# Mutating a nanobody against a Trichoplax Roadblock/LAMTOR2 domain protein

## The target and its site

The target is a Roadblock/LAMTOR2 domain-containing protein from Trichoplax, and the sequence used may represent one domain of it. The site comprises two helical segments and neighbouring loops, and the binder is a 114-residue nanobody (VHH). All structures and binding effects described here are computed, and none has been measured.

Target sequence: MNDYDNEVSSPCMLKTKVLHEILNEAHSSDIVGIVLMTLEGSLVAYTNRNTDEDSTSSAAIASNIWSSYVHLGQMVLYSDDLDMIMIDGKDGQVVISNAANMLLCIFAKPSAAMGLIKAKAQILCRHLDKPLRSLKQQG

Starting nanobody: QVQLVESGGGLVQVGGSLRLSCVVSGSLFSLDEVGWYRQAPGKRREMVADINILGTTTYAGSVKGRFTISRDNAKKTSYLQMNNVKPEDTGVYYCRLDSLSDYWGQGTQVTVSS

Predicted starting complex, target first:
Amino acid sequence: MNDYDNEVSSPCMLKTKVLHEILNEAHSSDIVGIVLMTLEGSLVAYTNRNTDEDSTSSAAIASNIWSSYVHLGQMVLYSDDLDMIMIDGKDGQVVISNAANMLLCIFAKPSAAMGLIKAKAQILCRHLDKPLRSLKQQG
Amino acid sequence: QVQLVESGGGLVQVGGSLRLSCVVSGSLFSLDEVGWYRQAPGKRREMVADINILGTTTYAGSVKGRFTISRDNAKKTSYLQMNNVKPEDTGVYYCRLDSLSDYWGQGTQVTVSS
């Protein structure tokens, strides 16, 4: 499972560890999980409550949802500026947001207040901005 | 390393007031929900007040109208203003961060004397 332990000292691994720590701090009793991914659906980070397999599947699904809504917005609204997708379902809530041209996805319990989850996503995106821009730039 | 340090406890007379502080380090704080709990000798630790990241507060029935929880994100600090204290408010008061690992302070003693 942890075949990458010998890479802990690399700059890329240290930056990924910081991302995991930030996501874990945003986690609370109303949140099921938090996943960070590229626009193409590649997993970047997730909270410790997620499994690797679940997070990979969530990343792929969220990127497809995001891409579909970007496409719809271009076709119907002539807009490229999708900011956030919020899904309020009977069994849970999902928020997908753009964070430095990556995707942040928060899964919340049905009892969670949507306004609180939206606020958490916005605050989390602000805290992620600098680490994510740093990760995209080759040192 | 997340650390929570409570302060402001001490001896207070029945009907008096006291303000407790919880200073947090090693956390973003703005993403954390904060709670205050208390434990009297021989009793379970009980919730006193909570405040979420939007500033919405919740209180135990026994303290509602007498205690006020607040937060100052710039100072990474939560306050518990205790007014019109009663003998049953005596105990050790703890702050808590609702996070993946749940963080607790070491507590501060409040003693209400008549």

Residues are numbered sequentially along each chain, without an antibody numbering scheme. One target helix presents Glu25 and Ala26 and leads into a loop containing Ser28 and Ser29. The other presents Leu116, Ala119, Lys120, Ile123, Leu124 and His127. In the starting model, the nanobody's CDR1 touches both helices, CDR2 lies against the second, and CDR3 reaches the loops. Each candidate is built on, and compared with, the current lead, which is initially the starting nanobody.

## L31M + L54M

Variant L31M + L54M is predicted to behave as a compromised binder. In the current lead, Leu31 of CDR1 rests against the target's Ala26, Ile123, Leu124 and His127, while Leu54 of CDR2 covers its Leu116 and Ala119. Methionine is also hydrophobic, but longer and unbranched, and may fit these surfaces less closely. The candidate has no reliable docked structure to show which mutation matters.

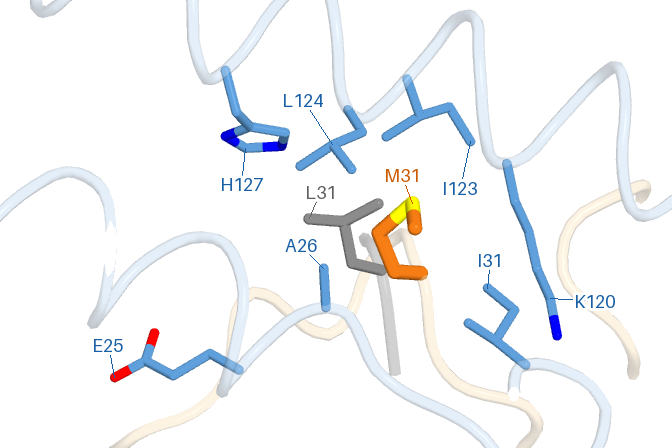
L31M near target Ala26, Ile123, Leu124 and His127, with the old side chain in gray, the new one in orange and target residues in blue. These views use one predicted model apiece and draw its polar contacts as dashes; a bond that most other predictions lack is treated as absent in the text.

## L31G

The L31G variant is expected to lose affinity for the target. Glycine removes the side chain that spans target Ala26 and Ile123, and the binder can no longer be placed with confidence. This single mutation suggests that the hydrophobic contact of Leu31 is needed, although added loop flexibility may also contribute.

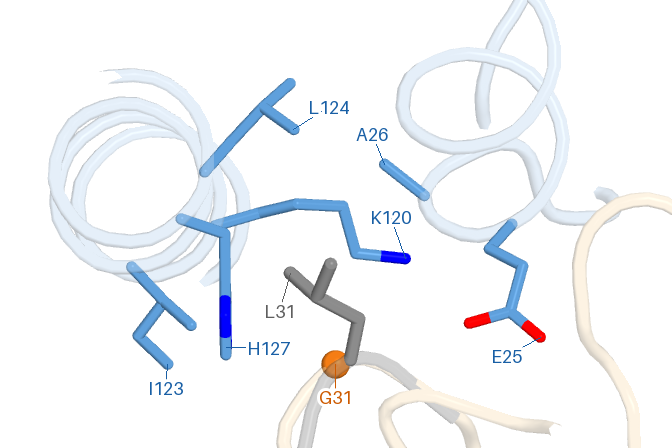
L31G, laid onto the earlier design's pose, near target Ala26, Ile123, Leu124 and His127.

## L54N + D98G

Within the binder, the L54N + D98G change decreases its predicted affinity. Asparagine puts a polar amide where Leu54 meets the target's nonpolar Leu116 and Ala119. Glycine removes the CDR3 carboxylate of Asp98, a residue that hydrogen-bonds to target Ser29. Either loss could explain why no dependable binding arrangement emerges.

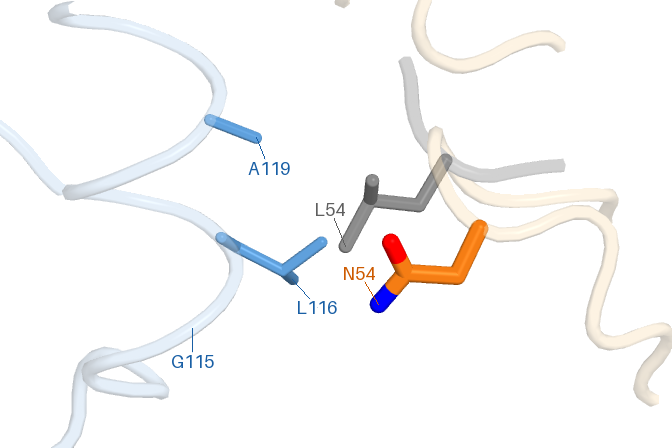
L54N beside target Gly115, Leu116 and Ala119.

## N52Y + I53F

Variant N52Y + I53F is modelled as a weaker binder. In CDR2, Asn52 touches target Leu116, and Ile53 lies across Leu116, Ala119 and Lys120. Two adjacent aromatic rings may be hard to accommodate against this helix, but the modelled complex is too uncertain to demonstrate a clash.

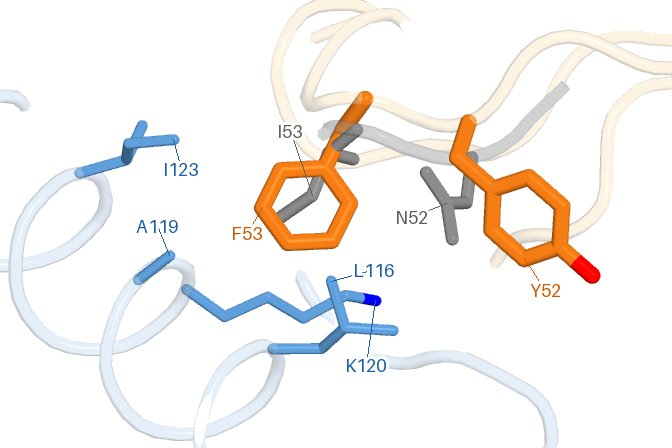
N52Y + I53F facing target Leu116, Ala119, Lys120 and Ile123.

## S27G + N52Q

The S27G + N52Q variant is predicted to lose affinity. The binder's Ser27 only grazes target Glu25, and glutamine keeps the amide of Asn52 while lengthening the side chain beside target Leu116. These modest changes nevertheless leave no trustworthy model of the complex, which the original contacts do not readily explain.

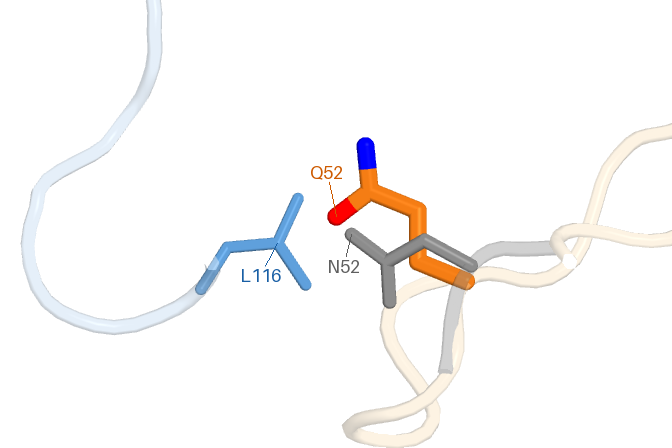
N52Q beside target Leu116.

## L28T + L31R

The L28T + L31R change decreases the binder's computed affinity. Leu28 of CDR1 leans on target His127 and hydrogen-bonds through its backbone to Glu25. Threonine offers less nonpolar surface there, while arginine brings a charge to the largely hydrophobic patch under Leu31. Both are plausible costs, and the candidate's position on the target is unresolved.

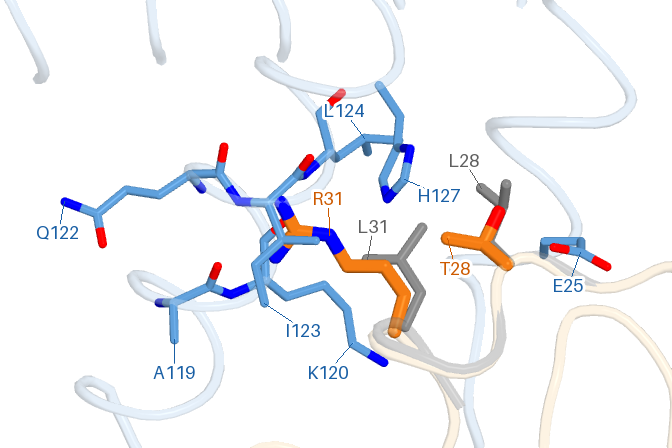
L28T + L31R, laid onto the earlier design's pose, near target Glu25, Ile123, Leu124 and His127.

## L28Q + L31F

Variant L28Q + L31F is expected to behave as a poorer binder. Glutamine makes the binder's contact with target His127 more polar, and phenylalanine sets a rigid ring where Leu31 meets Ala26, Ile123 and Leu124. No convincing complex results. Shape may therefore matter alongside hydrophobicity at position 31, although L28Q could itself be responsible.

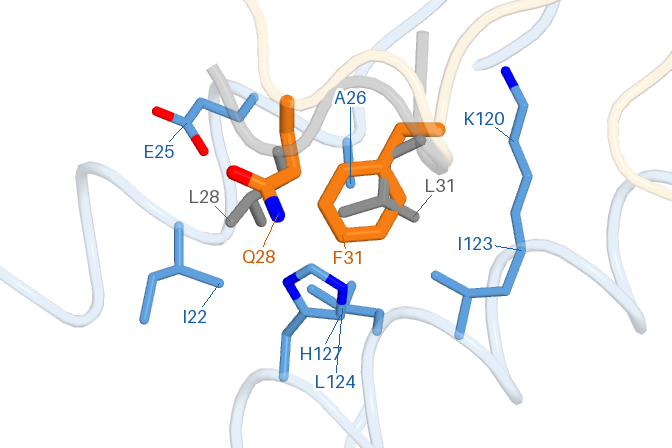
L28Q + L31F among target Ile22, Glu25, Ala26, Ile123, Leu124 and His127.

## S30Q + N52I

The S30Q + N52I variant is predicted to lose affinity. Ser30 of CDR1 hydrogen-bonds to target His127, an interaction that the longer glutamine may not reproduce. Isoleucine would seem to suit target Leu116, but it removes the amide of Asn52. With the docking uncertain, the two effects cannot be separated.

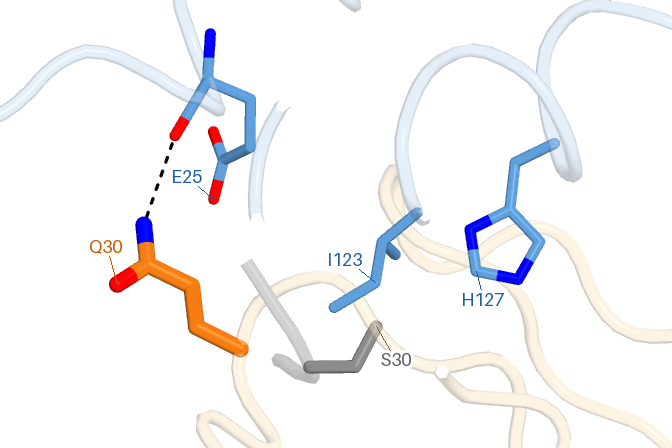
S30Q near target Glu25, Ile123 and His127.

## S30L + I53M

Within the binder, the S30L + I53M change lowers its modelled affinity. A leucine side chain cannot replace the hydrogen bond from Ser30 to target His127, and methionine lacks the branched shape that Ile53 presents to target Leu116 and Ala119. Either could be the cause, since the candidate has no well-defined placement.

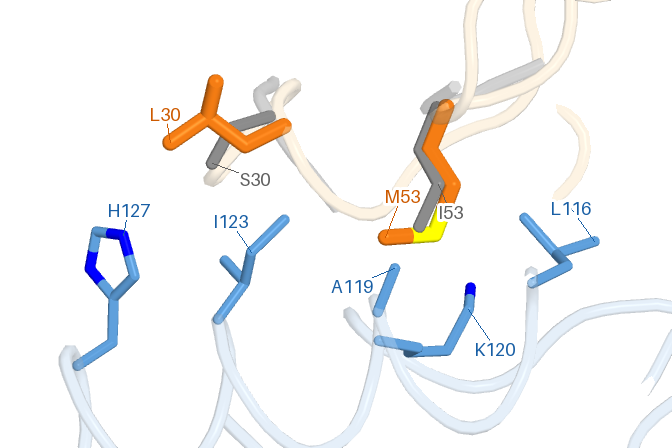
S30L + I53M along target Leu116, Ala119, Lys120, Ile123 and His127.

## L31M + E33L

Variant L31M + E33L is computed to be a compromised binder, with no credible bound structure. Glu33 of CDR1 makes only marginal contact with target Leu116, and a leucine there might add hydrophobic contact. Both candidates carrying L31M fare worse, which casts suspicion on replacing Leu31, though neither isolates that mutation.

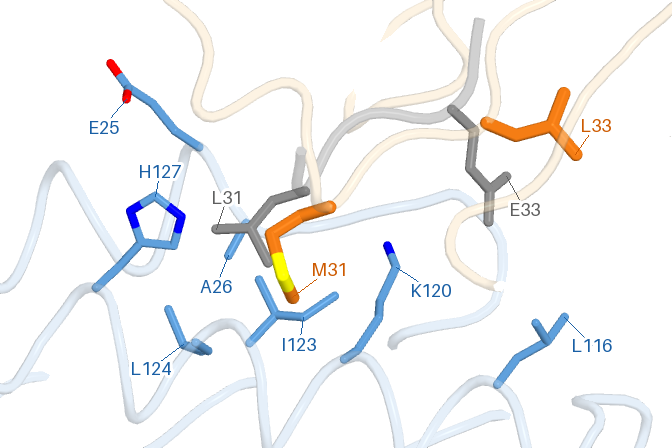
L31M + E33L near target Ala26, Leu116, Lys120, Ile123 and Leu124.

## S27Y

The S27Y variant is expected to lose affinity. The binder's Ser27 scarcely reaches target Glu25, yet with tyrosine in its place the complex cannot be modelled reliably. The contacts do not account for this result. The starting nanobody remains the current lead, with none of the preceding mutations retained.

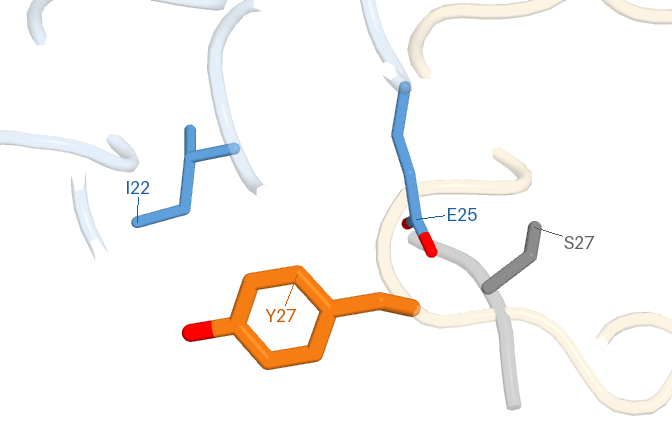
S27Y near target Ile22 and Glu25.

## S30D

The S30D change greatly increases the binder's predicted affinity. Like serine, Asp30 hydrogen-bonds to target His127, but it also packs against Ile123 and His127 and forms a salt bridge with Arg126. Elsewhere in CDR1, the Phe29 backbone gains a hydrogen bond to target Glu25, and Asp32 settles against that residue.

A short acidic side chain appears to suit this position because it keeps the histidine interaction while complementing a nearby positive charge. Neither glutamine nor leucine supplies such a charge. This candidate becomes the current lead.

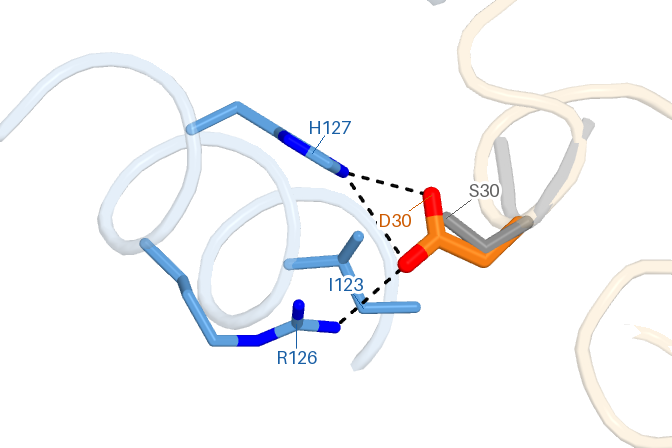
S30D beside target Ile123, Arg126 and His127.

## L28Y

Variant L28Y is predicted to behave as a binder roughly equivalent to the current lead. Tyrosine reproduces the packing of Leu28 against target Ile22, Glu25 and His127 and keeps the backbone hydrogen bond to Glu25, although the one from the binder's Phe29 disappears. The position evidently accepts a ring without clear benefit, and the mutation is not adopted here.

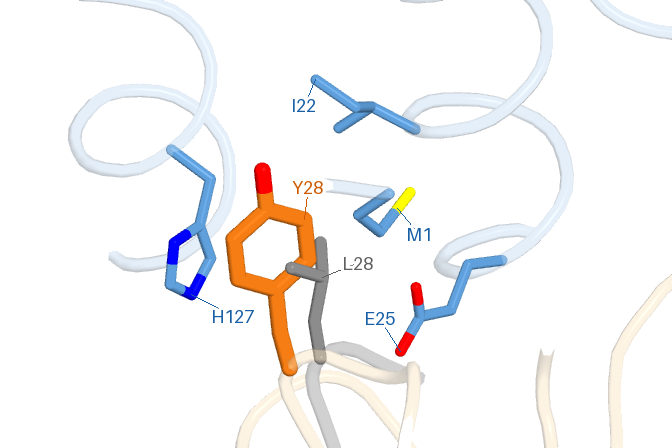
L28Y against target Ile22, Glu25 and His127.

## E33D + S99T

The E33D + S99T variant is expected to gain affinity. Whereas the binder's Glu33 merely brushes target Ser28 and Leu116, the shorter Asp33 forms a salt bridge with Lys120, despite lying close to the like charge of the target's own Asp30. In CDR3, Thr99 packs against target Glu25 as serine does. The salt bridge is an attractive explanation, but neither mutation is tested alone. Both pass into the current lead.

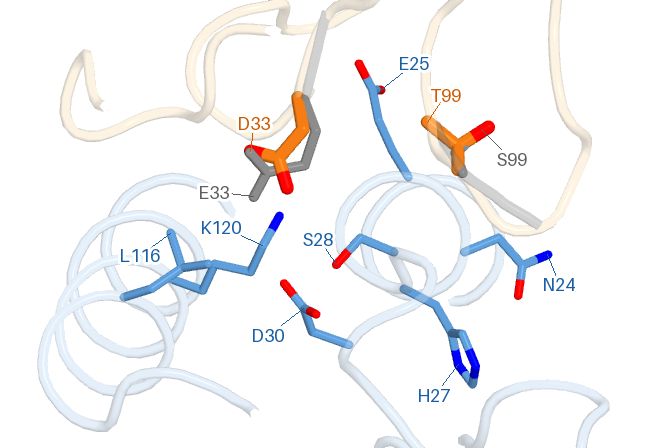
E33D + S99T near target Glu25, Ser28, Asp30, Leu116 and Lys120.

## I53A

Within the binder, the I53A change decreases its computed affinity. Alanine still touches target Lys120 but no longer reaches Leu116 or Ala119, and the backbone hydrogen bond from the binder's Leu31 to Lys120 is also lost. Isoleucine therefore seems both to cover the helix and to help position CDR1, and it is retained.

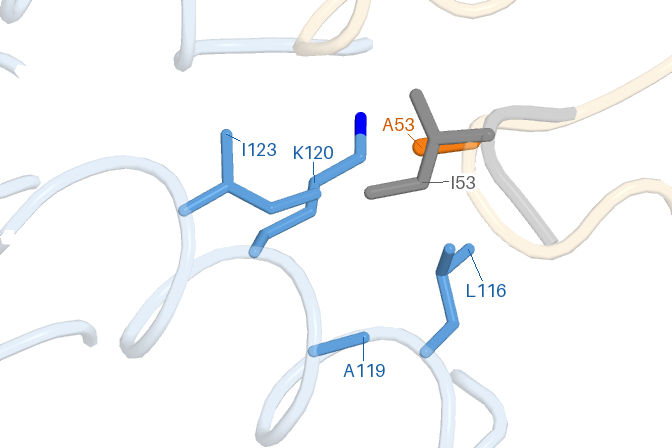
I53A facing target Leu116, Ala119, Lys120 and Ile123.

## L28Y + D32Y

Variant L28Y + D32Y is predicted to behave as an improved binder. The binder's Asp32 holds a negative charge close to target Glu25, whereas Tyr32 packs against that glutamate and hydrogen-bonds to it. Tyr28 contacts target Ile22 as well as Glu25 and His127, and Tyr103 of CDR3 gains a hydrogen bond to Glu25. Backbone hydrogen bonds are lost from the binder's Phe29 and Tyr28 positions to target Glu25, and from its Leu100 to target Asn24.

Exchanging repulsion for a hydrogen bond plausibly outweighs these losses. The neutral result for L28Y alone also points towards D32Y, although it comes from an earlier lead and does not settle the attribution. Both mutations enter the current lead.

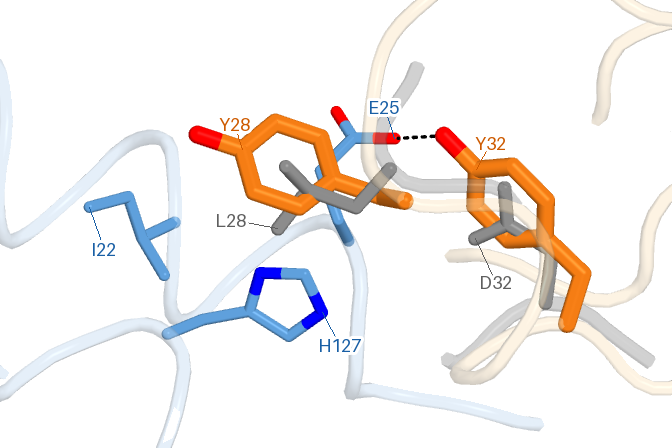
L28Y + D32Y around target Ile22, Glu25 and His127.

## L31K + D98H

The L31K + D98H variant is expected to lose a great deal of affinity. Lysine introduces a charge where Leu31 meets target Ala26, Ile123 and Leu124, close to the positive Lys120. Histidine replaces the Asp98 that hydrogen-bonds to both the backbone and side chain of target Ser29. No reliable complex is obtained, and either disruption could be responsible.

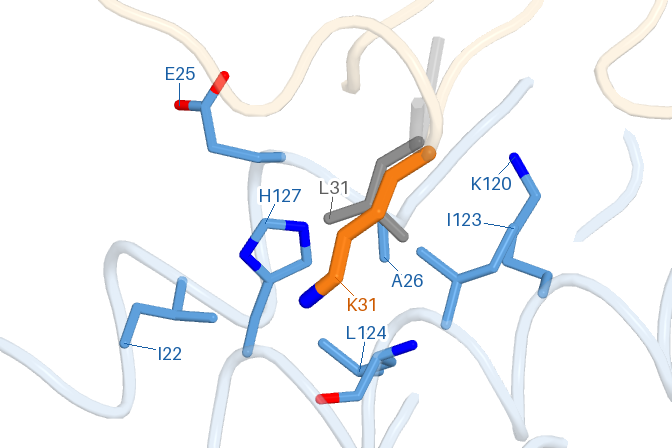
L31K, laid onto the earlier design's pose, near target Ala26, Lys120, Ile123, Leu124 and His127.

## S27R + Y103M

The S27R + Y103M change leaves the binder's predicted affinity essentially unaltered. Arg27, like the serine it replaces, only skims target His127, so a large side chain is not always harmful here. Met103 gives up the hydrogen bond and most of the contact that Tyr103 makes with target Glu25. That interaction appears dispensable unless the arginine compensates for it. Neither mutation is kept.

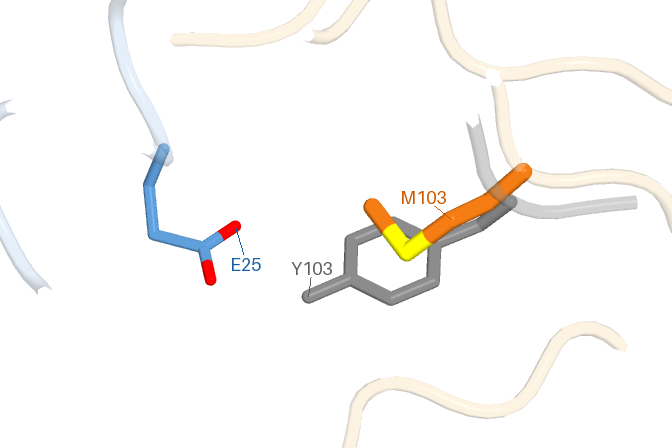
Y103M beside target Glu25.

## The resulting design

The best design overall carries L28Y + S30D + D32Y + E33D + S99T. It is predicted to bind far better than the starting nanobody, and its interface is modelled with confidence.

Final nanobody: QVQLVESGGGLVQVGGSLRLSCVVSGSYFDLYDVGWYRQAPGKRREMVADINILGTTTYAGSVKGRFTISRDNAKKTSYLQMNNVKPEDTGVYYCRLDTLSDYWGQGTQVTVSS

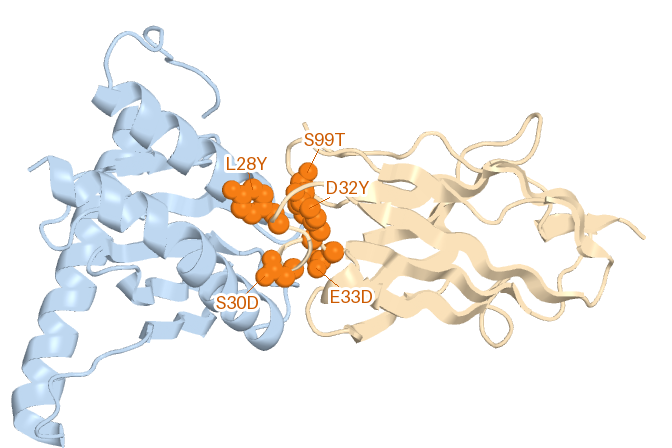
The whole final complex, with the target in pale blue, the binder in pale orange and side chains that differ from the start as orange spheres.

## What the target asks of a binder

The predictions favor a core of branched hydrophobic side chains, with the binder's Leu31 against target Ala26, Ile123 and Leu124, and its Ile53 and Leu54 over Leu116 and Ala119. Truncating Leu31 or Ile53 is unfavorable on its own. Every other replacement at these positions, or at the binder's Asn52 and Asp98, also accompanies a predicted loss, though always in a paired mutation. Asp98 is best kept as a partner for target Ser29.

Around this core, the clearest predicted gain comes from aspartate at binder position 30, hydrogen-bonded to target His127. Asp33 and Thr99 are favored as a pair. The salt bridges to target Arg126 and Lys120 are absent from the final model, however, so neither should be treated as a fixed requirement. Beside target Glu25, the models prefer a neutral hydrogen-bond donor such as Tyr32, with leucine or tyrosine acceptable at binder position 28. They argue against an acid facing Glu25, a charge in place of Leu31, and any loss of hydrophobic cover over Leu116 and Ala119.